# Mutating a nanobody against a DUF3828 domain-containing protein

The target is a DUF3828 domain-containing protein: MLRRTLLVLPLATLLVQTAHAATPGPDPVTIIKTLYAGYQAPPTEAPESPTEGQKTFFTDSLEALYTAATSAPDGDLPLIDWDVFANGQDFQISDVTVTATPMSGDSATVTARFKNFDEPTTVIYAFTATPPGWRVADLSYPPSVNFPEGFSLKAYIAAGNSDETPAPTMP

The starting binder is a nanobody: QVQLQESGGGLVQPGGSLRLSCAASGDISSFILSGWYRQSPGKQRELVATITSSGSTDHVYSVKGRFTISRENAKNAWYLQMNSLKPEDTGVYYCHALGDGRAHSWGQGTQVTVSS

Folding the sequences together gives this model.
């Protein structure tokens, strides 16, 4: 009589767990911790914009939209004229906490909480897995005084692009 | 300025399909981004899908798996294949292009109506 029940132990479990390890490069939490560590570096090592000389932060389409939205002809104001990662015109960042929801397939949400000039600030990053690595597909803020309905970078750019004239810059 | 013109809109039943085309008046090979927006009555115009010059695509969540954007530089055109259409997809669809130097180009729009 063959004993079949002892041969079924646990090789199948290992195969399932490795399916999601194929995304190269740092995980979403590491990416965001690295971003805000740059904001706390000495002035001689102040962070560059993630989009300046670097095409590994946003998805390709958000990168193209964001680059256009932060640019303007001489004398004009761009659609986005603030530091979206600090949610401010300038930064003095402290007390950084980075948390994530559990990954769900090829998606992850990472929340950064910090003080900018002692003002409590929250920035939420929507990540998607792409063949070259994890990329930010959107950046958002919860509702606040400046954004009573909240903010989505992708939605904000889409609304600005739909106007035949550039939207006025808010204070 | 390159001019854009949409075609392929119309009335269709739920679950049906349409294919939108955007024809450009000139060479599109320098366009950084080509896309489709839509505007439902009483709402702001929203992004639907984009395709980069390198062929990377993005779709909003509500259309993912149902809509497919494609681009043919040799024909100076890009397309939106819309399958499994829902009443919520009703609106005016605009093609959009982002050229070098941040130049935006828009079509005049084509109506898509999904109604039983």
């Amino acid at each position: 009589m063959l004993r079949r029940t002892l041969l079924v132990l646990p090789l199948a479990t290992l195969l399932v767990q490795t399916a999601h390890a194929a995304t190269p490069g740092p995980d979403p939490v590491t990416i965001i911790k690295t971003l805000y560590a740059g904001y706390q570096a000495p002035p001689t090592e102040a962070p560059e914009s993630p989009t300046e000389g670097q095409k590994t932060f946003f998805t390709d389409s958000l990168e193209a939209l964001y680059t256009a939205a932060t640019s303007a002809p001489d004398g004009d104001l761009p659609l986005i004229d603030w530091d979206v990662f600090a949610n401010g015109q300038d930064f003095q960042i402290s007390d950084v906490t980075v948390t994530a929801t559990p990954m769900s397939g090829d998606s992850a949400t990472v929340t950064a909480r910090f003080k900018n000039f002692d003002e409590p600030t929250t920035v939420i990053y929507a990540f998607t897995a792409t063949p070259p690595g994890w990329r930010v597909a959107d950046l958002s803020y919860p509702p606040s005084v400046n954004f009573p309905e909240g903010f989505s970078l992708k939605a904000y750019i889409a609304a600005g692009n739909s106007d035949e004239t550039p939207a006025p810059t808010m204070p | 300025q390159v001019q854009l013109q949409e075609s392929g809109g119309g009335l269709v039943q739920p679950g049906g399909s349409l294919r939108l085309s955007c024809a450009a008046s000139g060479d599109i090979s320098s366009f950084i981004l080509s896309g489709w927006y839509r505007q439902s009555p009483g709402k702001q115009r929203e992004l639907v899908a984009t395709i980069t010059s390198s062929g990377s695509t993005d779709h909003v969540y509500s259309v993912k798996g149902r809509f497919t954007i494609s681009r043919e530089n040799a024909k100076n055109a890009w397309y939106l294949q819309m399958n499994s259409l829902k009443p919520e997809d009703t609106g005016v669809y605009y093609c959009h292009a982002l050229g070098d130097g941040r130049a935006h180009s828009w079509g005049q729009g084509t109506q898509v109506t999904v109604s039983s």

Numbering runs sequentially along each chain, not by an antibody scheme. All structures and outcomes here are model predictions rather than experimental results.

The nanobody sits on a largely helical surface. Its CDR1 residue Leu33 rests on target Ser61 and Leu65. In CDR2, Thr52 and Ser56 meet target Asp60, while Asp58 forms a salt bridge with target Lys154. In CDR3, Leu98 and Arg102 cover target Ala68, and His104 touches target Asn161. Framework residues Tyr37, Arg45 and Trp106 lie along target Ala158, Asn161 and Ser162.

Each design mutates the parent sequence, meaning the best one so far.

## Design 1: Asn for Thr50, Gln for His104

This design has asparagine in place of Thr50, which grazes target Ser61, and glutamine in place of His104, which rests against target Asn161.

The pair makes predicted binding stronger and is carried forward. Gln104 adds a hydrogen bond to target Asn161, Asn50 makes only glancing contact, and binder Leu33 gains target Ala64. Glutamine's flexible amide may suit its polar neighbor, but neither mutation is tested alone.

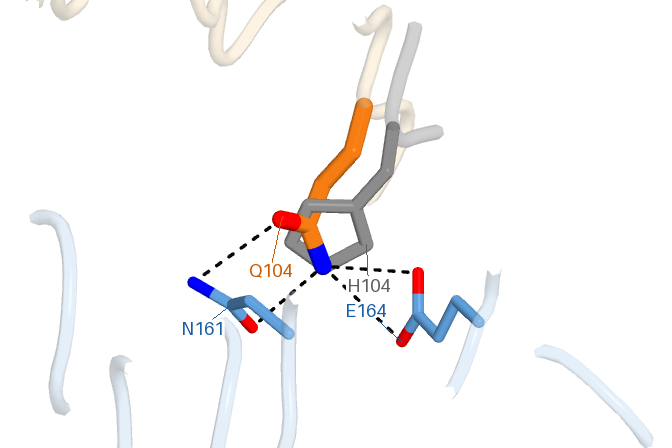
Glutamine (orange) in place of His104 (gray), with target Asn161 and Glu164 (blue). The close-ups each come from a single predicted structure, whose polar contacts are dashed; the text follows the consensus of the predictions, so the two can differ.

## Design 2: Lys for Ile32, Thr for Asn50, Tyr for Ser56

Lysine goes in place of Ile32 and threonine in place of Asn50, both at positions that only brush the target. Tyrosine goes in place of Ser56, which hydrogen-bonds to target Asp60.

With these mutations, the binder is expected to bind more tightly, and it becomes the parent sequence. In a shifted pose, Tyr56 lies against target Thr59 and Asp60, binder Leu98 reaches target Leu65, and binder Arg102 forms a salt bridge with target Glu164. Lys32 and Thr50 make little or no contact, so the broad ring is a plausible contributor.

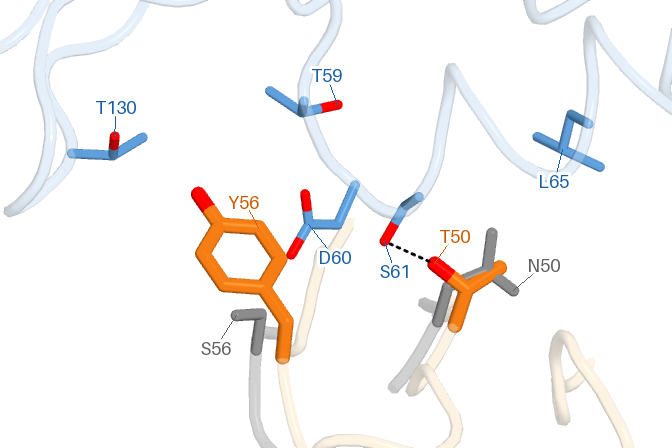
Tyrosine in place of Ser56 and threonine in place of Asn50, near target Thr59, Asp60 and Ser61.

## Design 3: Met for Ser34, Ala for Thr52

Here methionine stands in place of Ser34, which has no lasting target contact, and alanine in place of Thr52, which touches target Asp60 and Ser61.

As long as both are included, the binder is predicted to outbind the parent sequence, so both are kept. Ala52 still touches target Asp60, binder Ser54 gains a hydrogen bond to that aspartate, and Met34 stays off the target. A smaller residue 52 may let CDR2 settle closer, though methionine could also act indirectly.

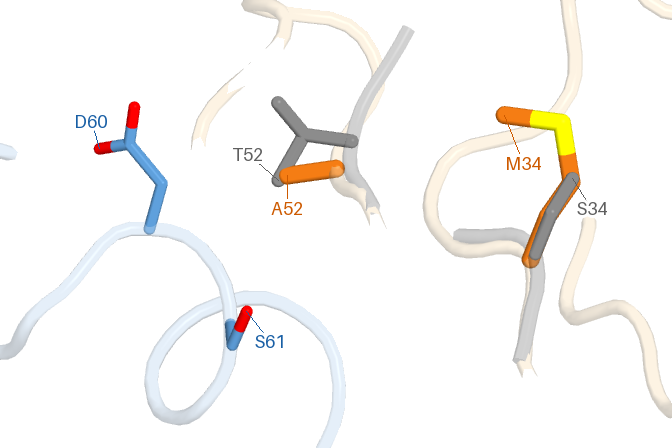
Alanine in place of Thr52 and methionine in place of Ser34, with target Asp60 and Ser61.

## Design 4: Trp for Asp58 and Ser105

Tryptophan goes in place of Asp58, the salt-bridge partner of target Lys154, and in place of Ser105, which makes no regular target contact.

The pair greatly weakens predicted binding and is dropped. No reliable pose emerges. Trading a complementary charge for a bulky ring is a likely cause, although the second tryptophan may contribute.

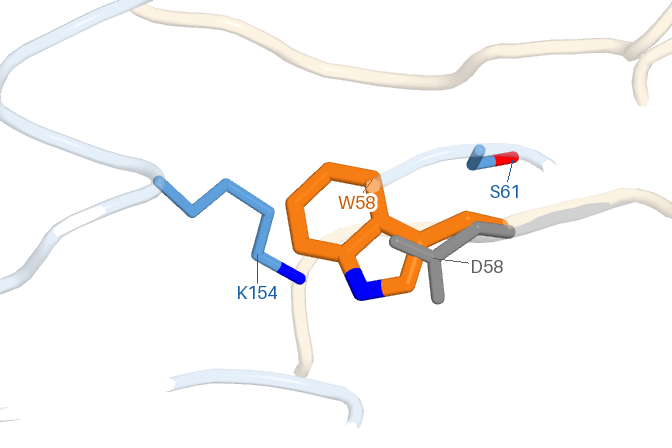
Tryptophan in place of Asp58, overlaid on the parent pose beside target Ser61 and Lys154.

## Design 5: Leu for Ala52, Tyr for Arg102

This design puts leucine in place of Ala52, next to target Asp60, and tyrosine in place of Arg102. The arginine touches target Ser71 and Pro73, hydrogen-bonds to the target's Leu77 backbone and pairs with its Glu164.

These mutations make computed binding much weaker, and the parent sequence stays. The binder cannot be placed with confidence. Leucine may crowd the spot where alanine fits, but this design cannot separate the two mutations.

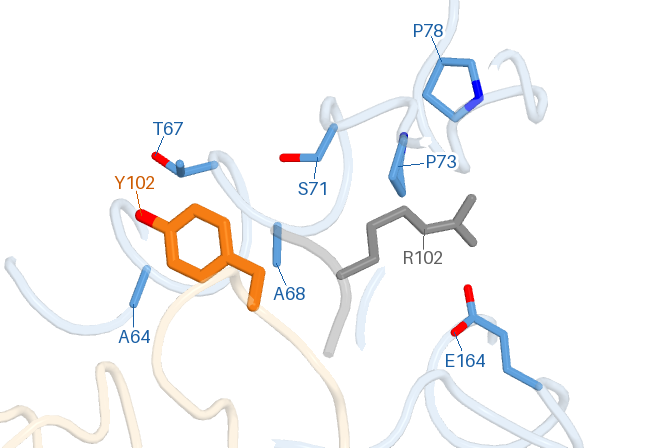
Tyrosine in place of Arg102, overlaid on the parent pose near target Ser71, Pro73 and Glu164.

## Design 6: Phe for Leu33, Arg for Gly101, Met for Arg102

Phenylalanine goes in place of Leu33, which nestles against target Ser61, Ala64 and Leu65. CDR3 takes arginine in place of Gly101, which skims target Ala68 and Ser71, and methionine in place of Arg102, the partner of target Glu164.

With all three, the binder is expected to bind far less tightly, and none is kept. There is no dependable pose to inspect. Larger side chains at 33 and 101 may lack room against the target helix.

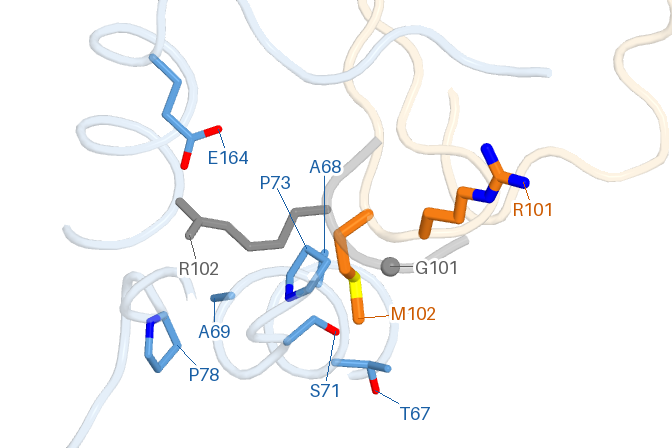
Methionine in place of Arg102 and arginine in place of Gly101, overlaid on the parent pose near target Ala68, Ser71 and Glu164.

## Design 7: Thr for Tyr56, Ala for Ser105

Threonine stands in place of Tyr56, which spans target Thr59, Asp60 and Ser61, and alanine in place of the noncontacting Ser105.

With this pair included, the binder is predicted to fall far short of the parent sequence, which is retained. Thr56 hydrogen-bonds to target Asp60, but the pose moves. Binder Tyr37 loses its hydrogen bond to target Asn161, and binder Arg102 leaves target Ser71 and Pro73. A small polar contact apparently cannot replace the ring's packing.

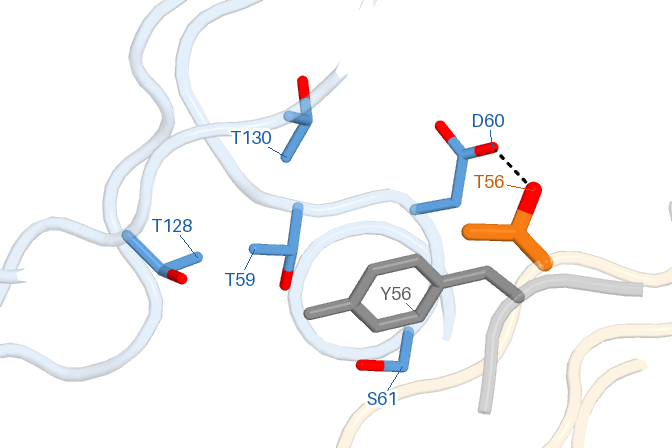
Threonine in place of Tyr56, with target Thr59, Asp60 and Ser61.

## Design 8: Ser for Arg102, His for Gln104

Serine goes in place of Arg102, which reaches target Ser71, Pro73, Leu77 and Glu164. Histidine goes in place of Gln104, which hydrogen-bonds to the target's Glu164 and Asn161 backbone.

The pair has little effect on predicted binding and is not adopted. Ser102 touches target Ala68, His104 still engages target Asn161 and Glu164, and binder Leu98 gains target Ala64. The arginine's salt bridge seems dispensable, perhaps because water competes for those charges.

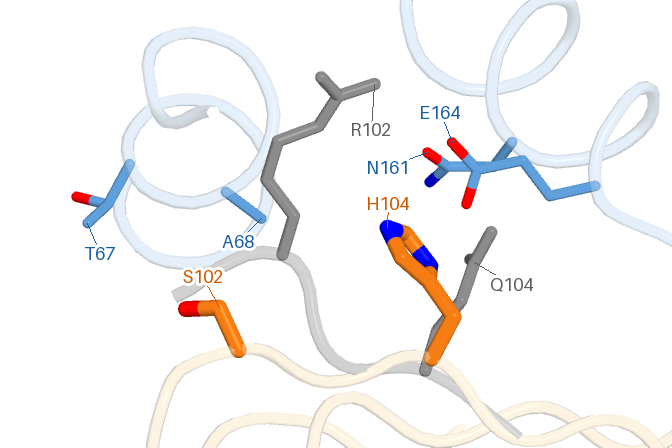
Serine in place of Arg102 and histidine in place of Gln104, with the parent overlaid on the new pose near target Ala68, Asn161 and Glu164.

## Design 9: Phe for Leu98, Arg for Gln104

This design has phenylalanine in place of Leu98, which sits on target Leu65 and Ala68, and arginine in place of Gln104, which contacts target Asn161, Glu164 and Ala167.

Together they make modelled binding much weaker and are discarded. The pose is uncertain. Both side chains grow, so crowding is a reasonable guess, even with a target glutamate near the new arginine.

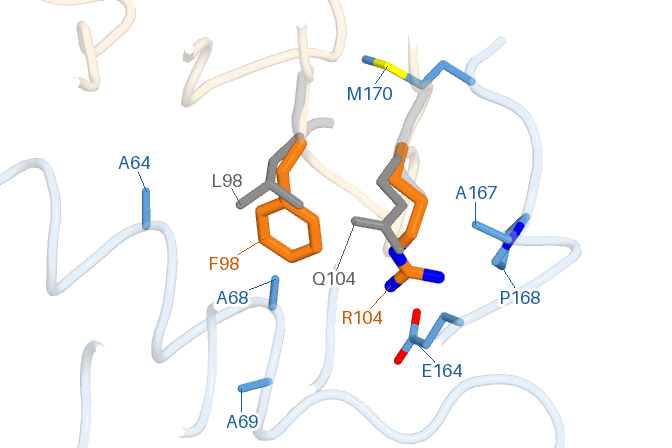
Arginine in place of Gln104 and phenylalanine in place of Leu98, overlaid on the parent pose near target Ala68 and Glu164.

## Design 10: Phe for Leu33, Ile for Tyr56

Phenylalanine goes in place of Leu33, against target Ser61, Ala64 and Leu65, and isoleucine in place of Tyr56, against target Thr59 through Ser61.

With both, the binder is expected to bind much less tightly, so the parent sequence stands. No convincing pose appears. Both designs containing Phe33 fare this way, suggesting a size limit there, but losing the ring at 56 could matter as much.

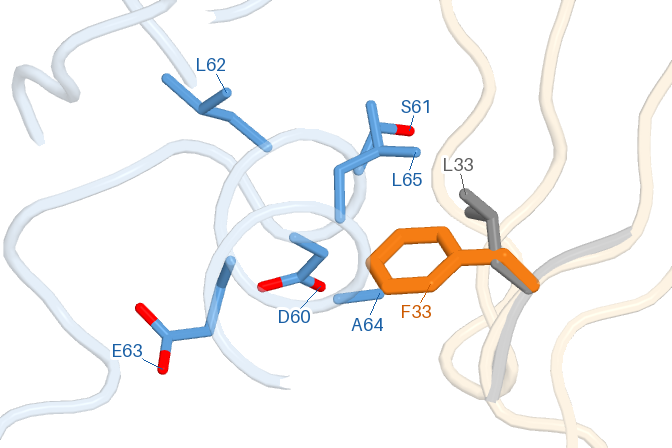
Phenylalanine in place of Leu33, overlaid on the parent pose near target Ser61, Ala64 and Leu65.

## Design 11: Phe for Tyr56, Ala for Ser105

Here phenylalanine stands in place of Tyr56, which covers target Thr59 through Ser61, and alanine in place of Ser105, away from the interface.

Carrying these mutations, the binder is predicted to track the parent sequence closely and does not replace it. Phe56 keeps tyrosine's contacts and adds target Thr130, while binder Arg102 moves toward target Ala69 and Gly160. Design 7 differs only in having Thr56, which isolates this position: the ring appears to matter, and its hydroxyl seems optional.

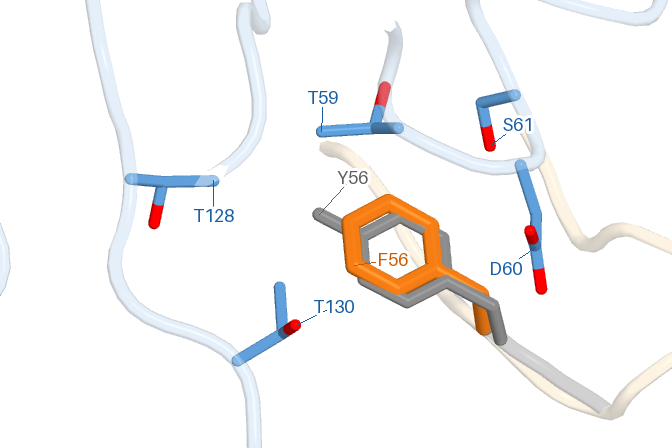
Phenylalanine in place of Tyr56, with target Thr59, Asp60, Ser61 and Thr130.

## Design 12: Glu for Ala103, His for Gln104

Glutamate goes in place of Ala103, which touches target Met170, and histidine in place of Gln104, beside target Asn161, Glu164 and Ala167.

The mutations leave predicted binding about the same and are not kept. Glu103 finds no stable partner, while His104 holds target Asn161 and Glu164. Binder Arg45 and Trp106 gain target Thr165, and binder Arg102 trades target Ser71, Pro73 and Leu77 for Thr67. These gains and losses may cancel.

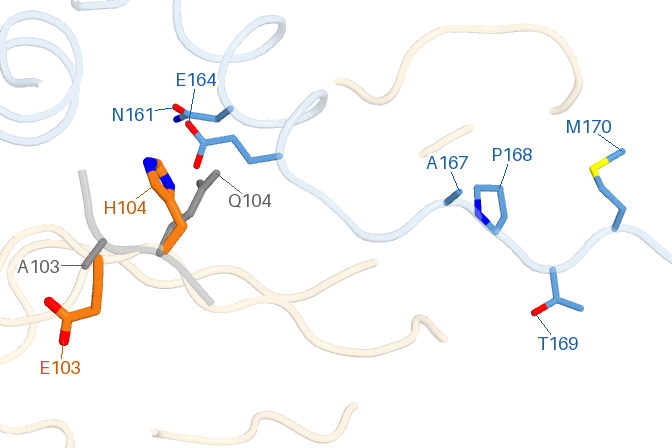
Histidine in place of Gln104 and glutamate in place of Ala103, with target Asn161, Glu164 and Met170.

## Design 13: Met for Phe31, Tyr for Arg102, Ile for Ser105

Two noncontacting positions change, with methionine in place of Phe31 and isoleucine in place of Ser105. Tyrosine goes in place of Arg102, the partner of target Glu164.

The trio makes computed binding little different, and the parent sequence remains. Tyr102 lies on target Ala64, Thr67 and Ala68, possibly offsetting the lost arginine contacts, while Met31 and Ile105 stay clear. Since Tyr102 is tolerated here, Leu52 becomes the likelier cause of the drop in design 5.

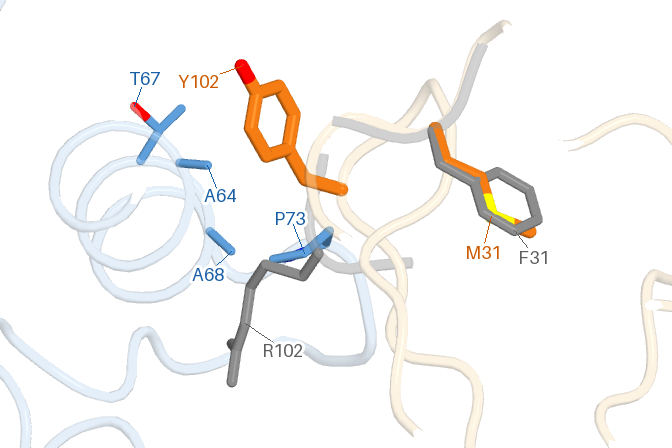
Tyrosine in place of Arg102 and methionine in place of Phe31, with the parent overlaid on the new pose near target Ala64, Thr67 and Ala68.

## Design 14: Ser for Tyr56, His for Gln104

Two starting residues return: serine in place of Tyr56, over target Thr59 through Ser61, and histidine in place of Gln104, by target Asn161 and Glu164.

With these reversions, the binder is expected to bind far less tightly, and neither is kept. Ser56 hydrogen-bonds to target Asp60 and His104 to target Asn161, but the binder shifts, losing packing at target Leu65, Pro73 and Ser162. His104 is tolerated in designs 8 and 12, which points to the missing ring.

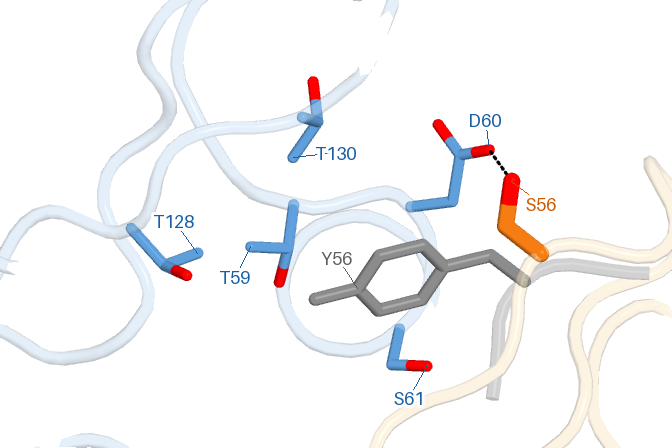
Serine in place of Tyr56, with target Thr59, Asp60 and Ser61.

## Design 15: Leu for Asp58, Ile for Leu98

Leucine goes in place of Asp58, which pairs with target Lys154, and isoleucine in place of Leu98, which covers target Leu65 and Ala68.

As long as both are present, the binder is predicted to badly underperform the parent sequence, so they are dropped. No trustworthy pose results. Leucine cannot form the salt bridge, and isoleucine's branching near the backbone may fit poorly; either could be responsible.

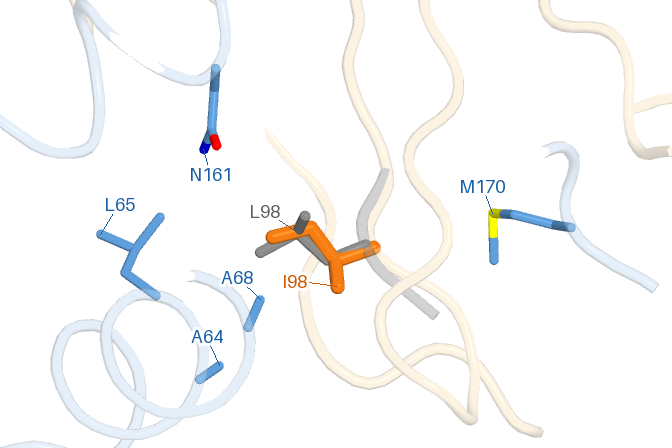
Isoleucine in place of Leu98, overlaid on the parent pose near target Leu65 and Ala68.

## Design 16: Thr for Ala52, Phe for Arg102, Arg for Ala103

This design puts threonine in place of Ala52, phenylalanine in place of Arg102 and arginine in place of Ala103. The old residues' partners include target Asp60, Glu164 and Met170, respectively.

The combination sharply weakens predicted binding and is set aside. In an altered pose, Thr52 meets target Ser61 and Leu65, Phe102 meets target Ala68, Ala69 and Leu79, and Arg103 has no steady partner. Binder Tyr37, Leu47 and Thr50 lose contacts with target Ala158, Lys154 and Ser61, respectively. Extra bulk at 52 may displace the binder, though the CDR3 mutations could too.

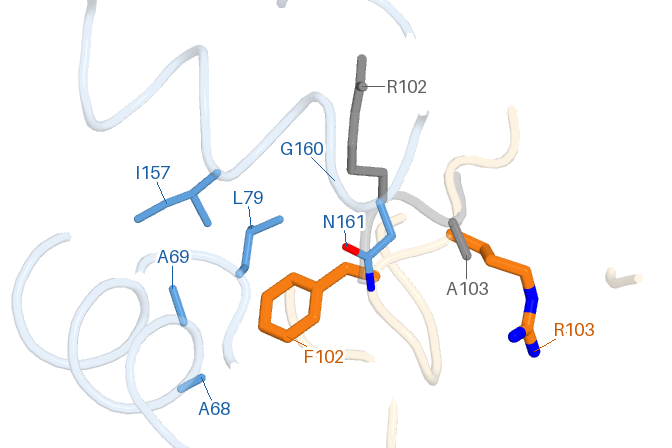
Phenylalanine in place of Arg102 and arginine in place of Ala103, with the parent overlaid on the new pose near target Ala68, Leu79 and Asn161.

## The resulting nanobody

The best sequence overall is design 3: QVQLQESGGGLVQPGGSLRLSCAASGDISSFKLMGWYRQSPGKQRELVATIASSGYTDHVYSVKGRFTISRENAKNAWYLQMNSLKPEDTGVYYCHALGDGRAQSWGQGTQVTVSS

It carries Lys32, Met34, Ala52, Tyr56 and Gln104, with Thr50 restored. Its interface is confidently modelled, and it is predicted to bind far better than the starting design.

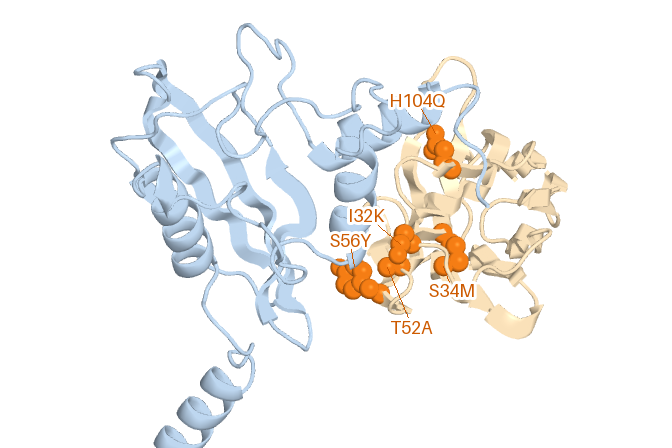
The final complex, with the target pale blue, the binder pale orange and side chains that differ from the start as orange spheres.

## What this target wants

The predictions most clearly favor an aromatic ring at binder position 56, tyrosine or phenylalanine, across target Thr59 through Ser61. They also favor a small residue at 52 beside target Asp60, aspartate at 58 opposite target Lys154, and leucines at 33 and 98 around target Leu65, though these preferences are inferred from combined mutations. Binder Tyr37, Arg45 and Trp106, never varied, hold the region around target Asn161 and Ser162.

CDR3 allows some freedom. Position 104 accepts glutamine or histidine, both able to hydrogen-bond to target Glu164, and 102 can be arginine, serine or tyrosine. The predictions disfavor designs that remove the ring at 56 or the charge at 58, reshape Leu98, or add bulk at 33 or 52.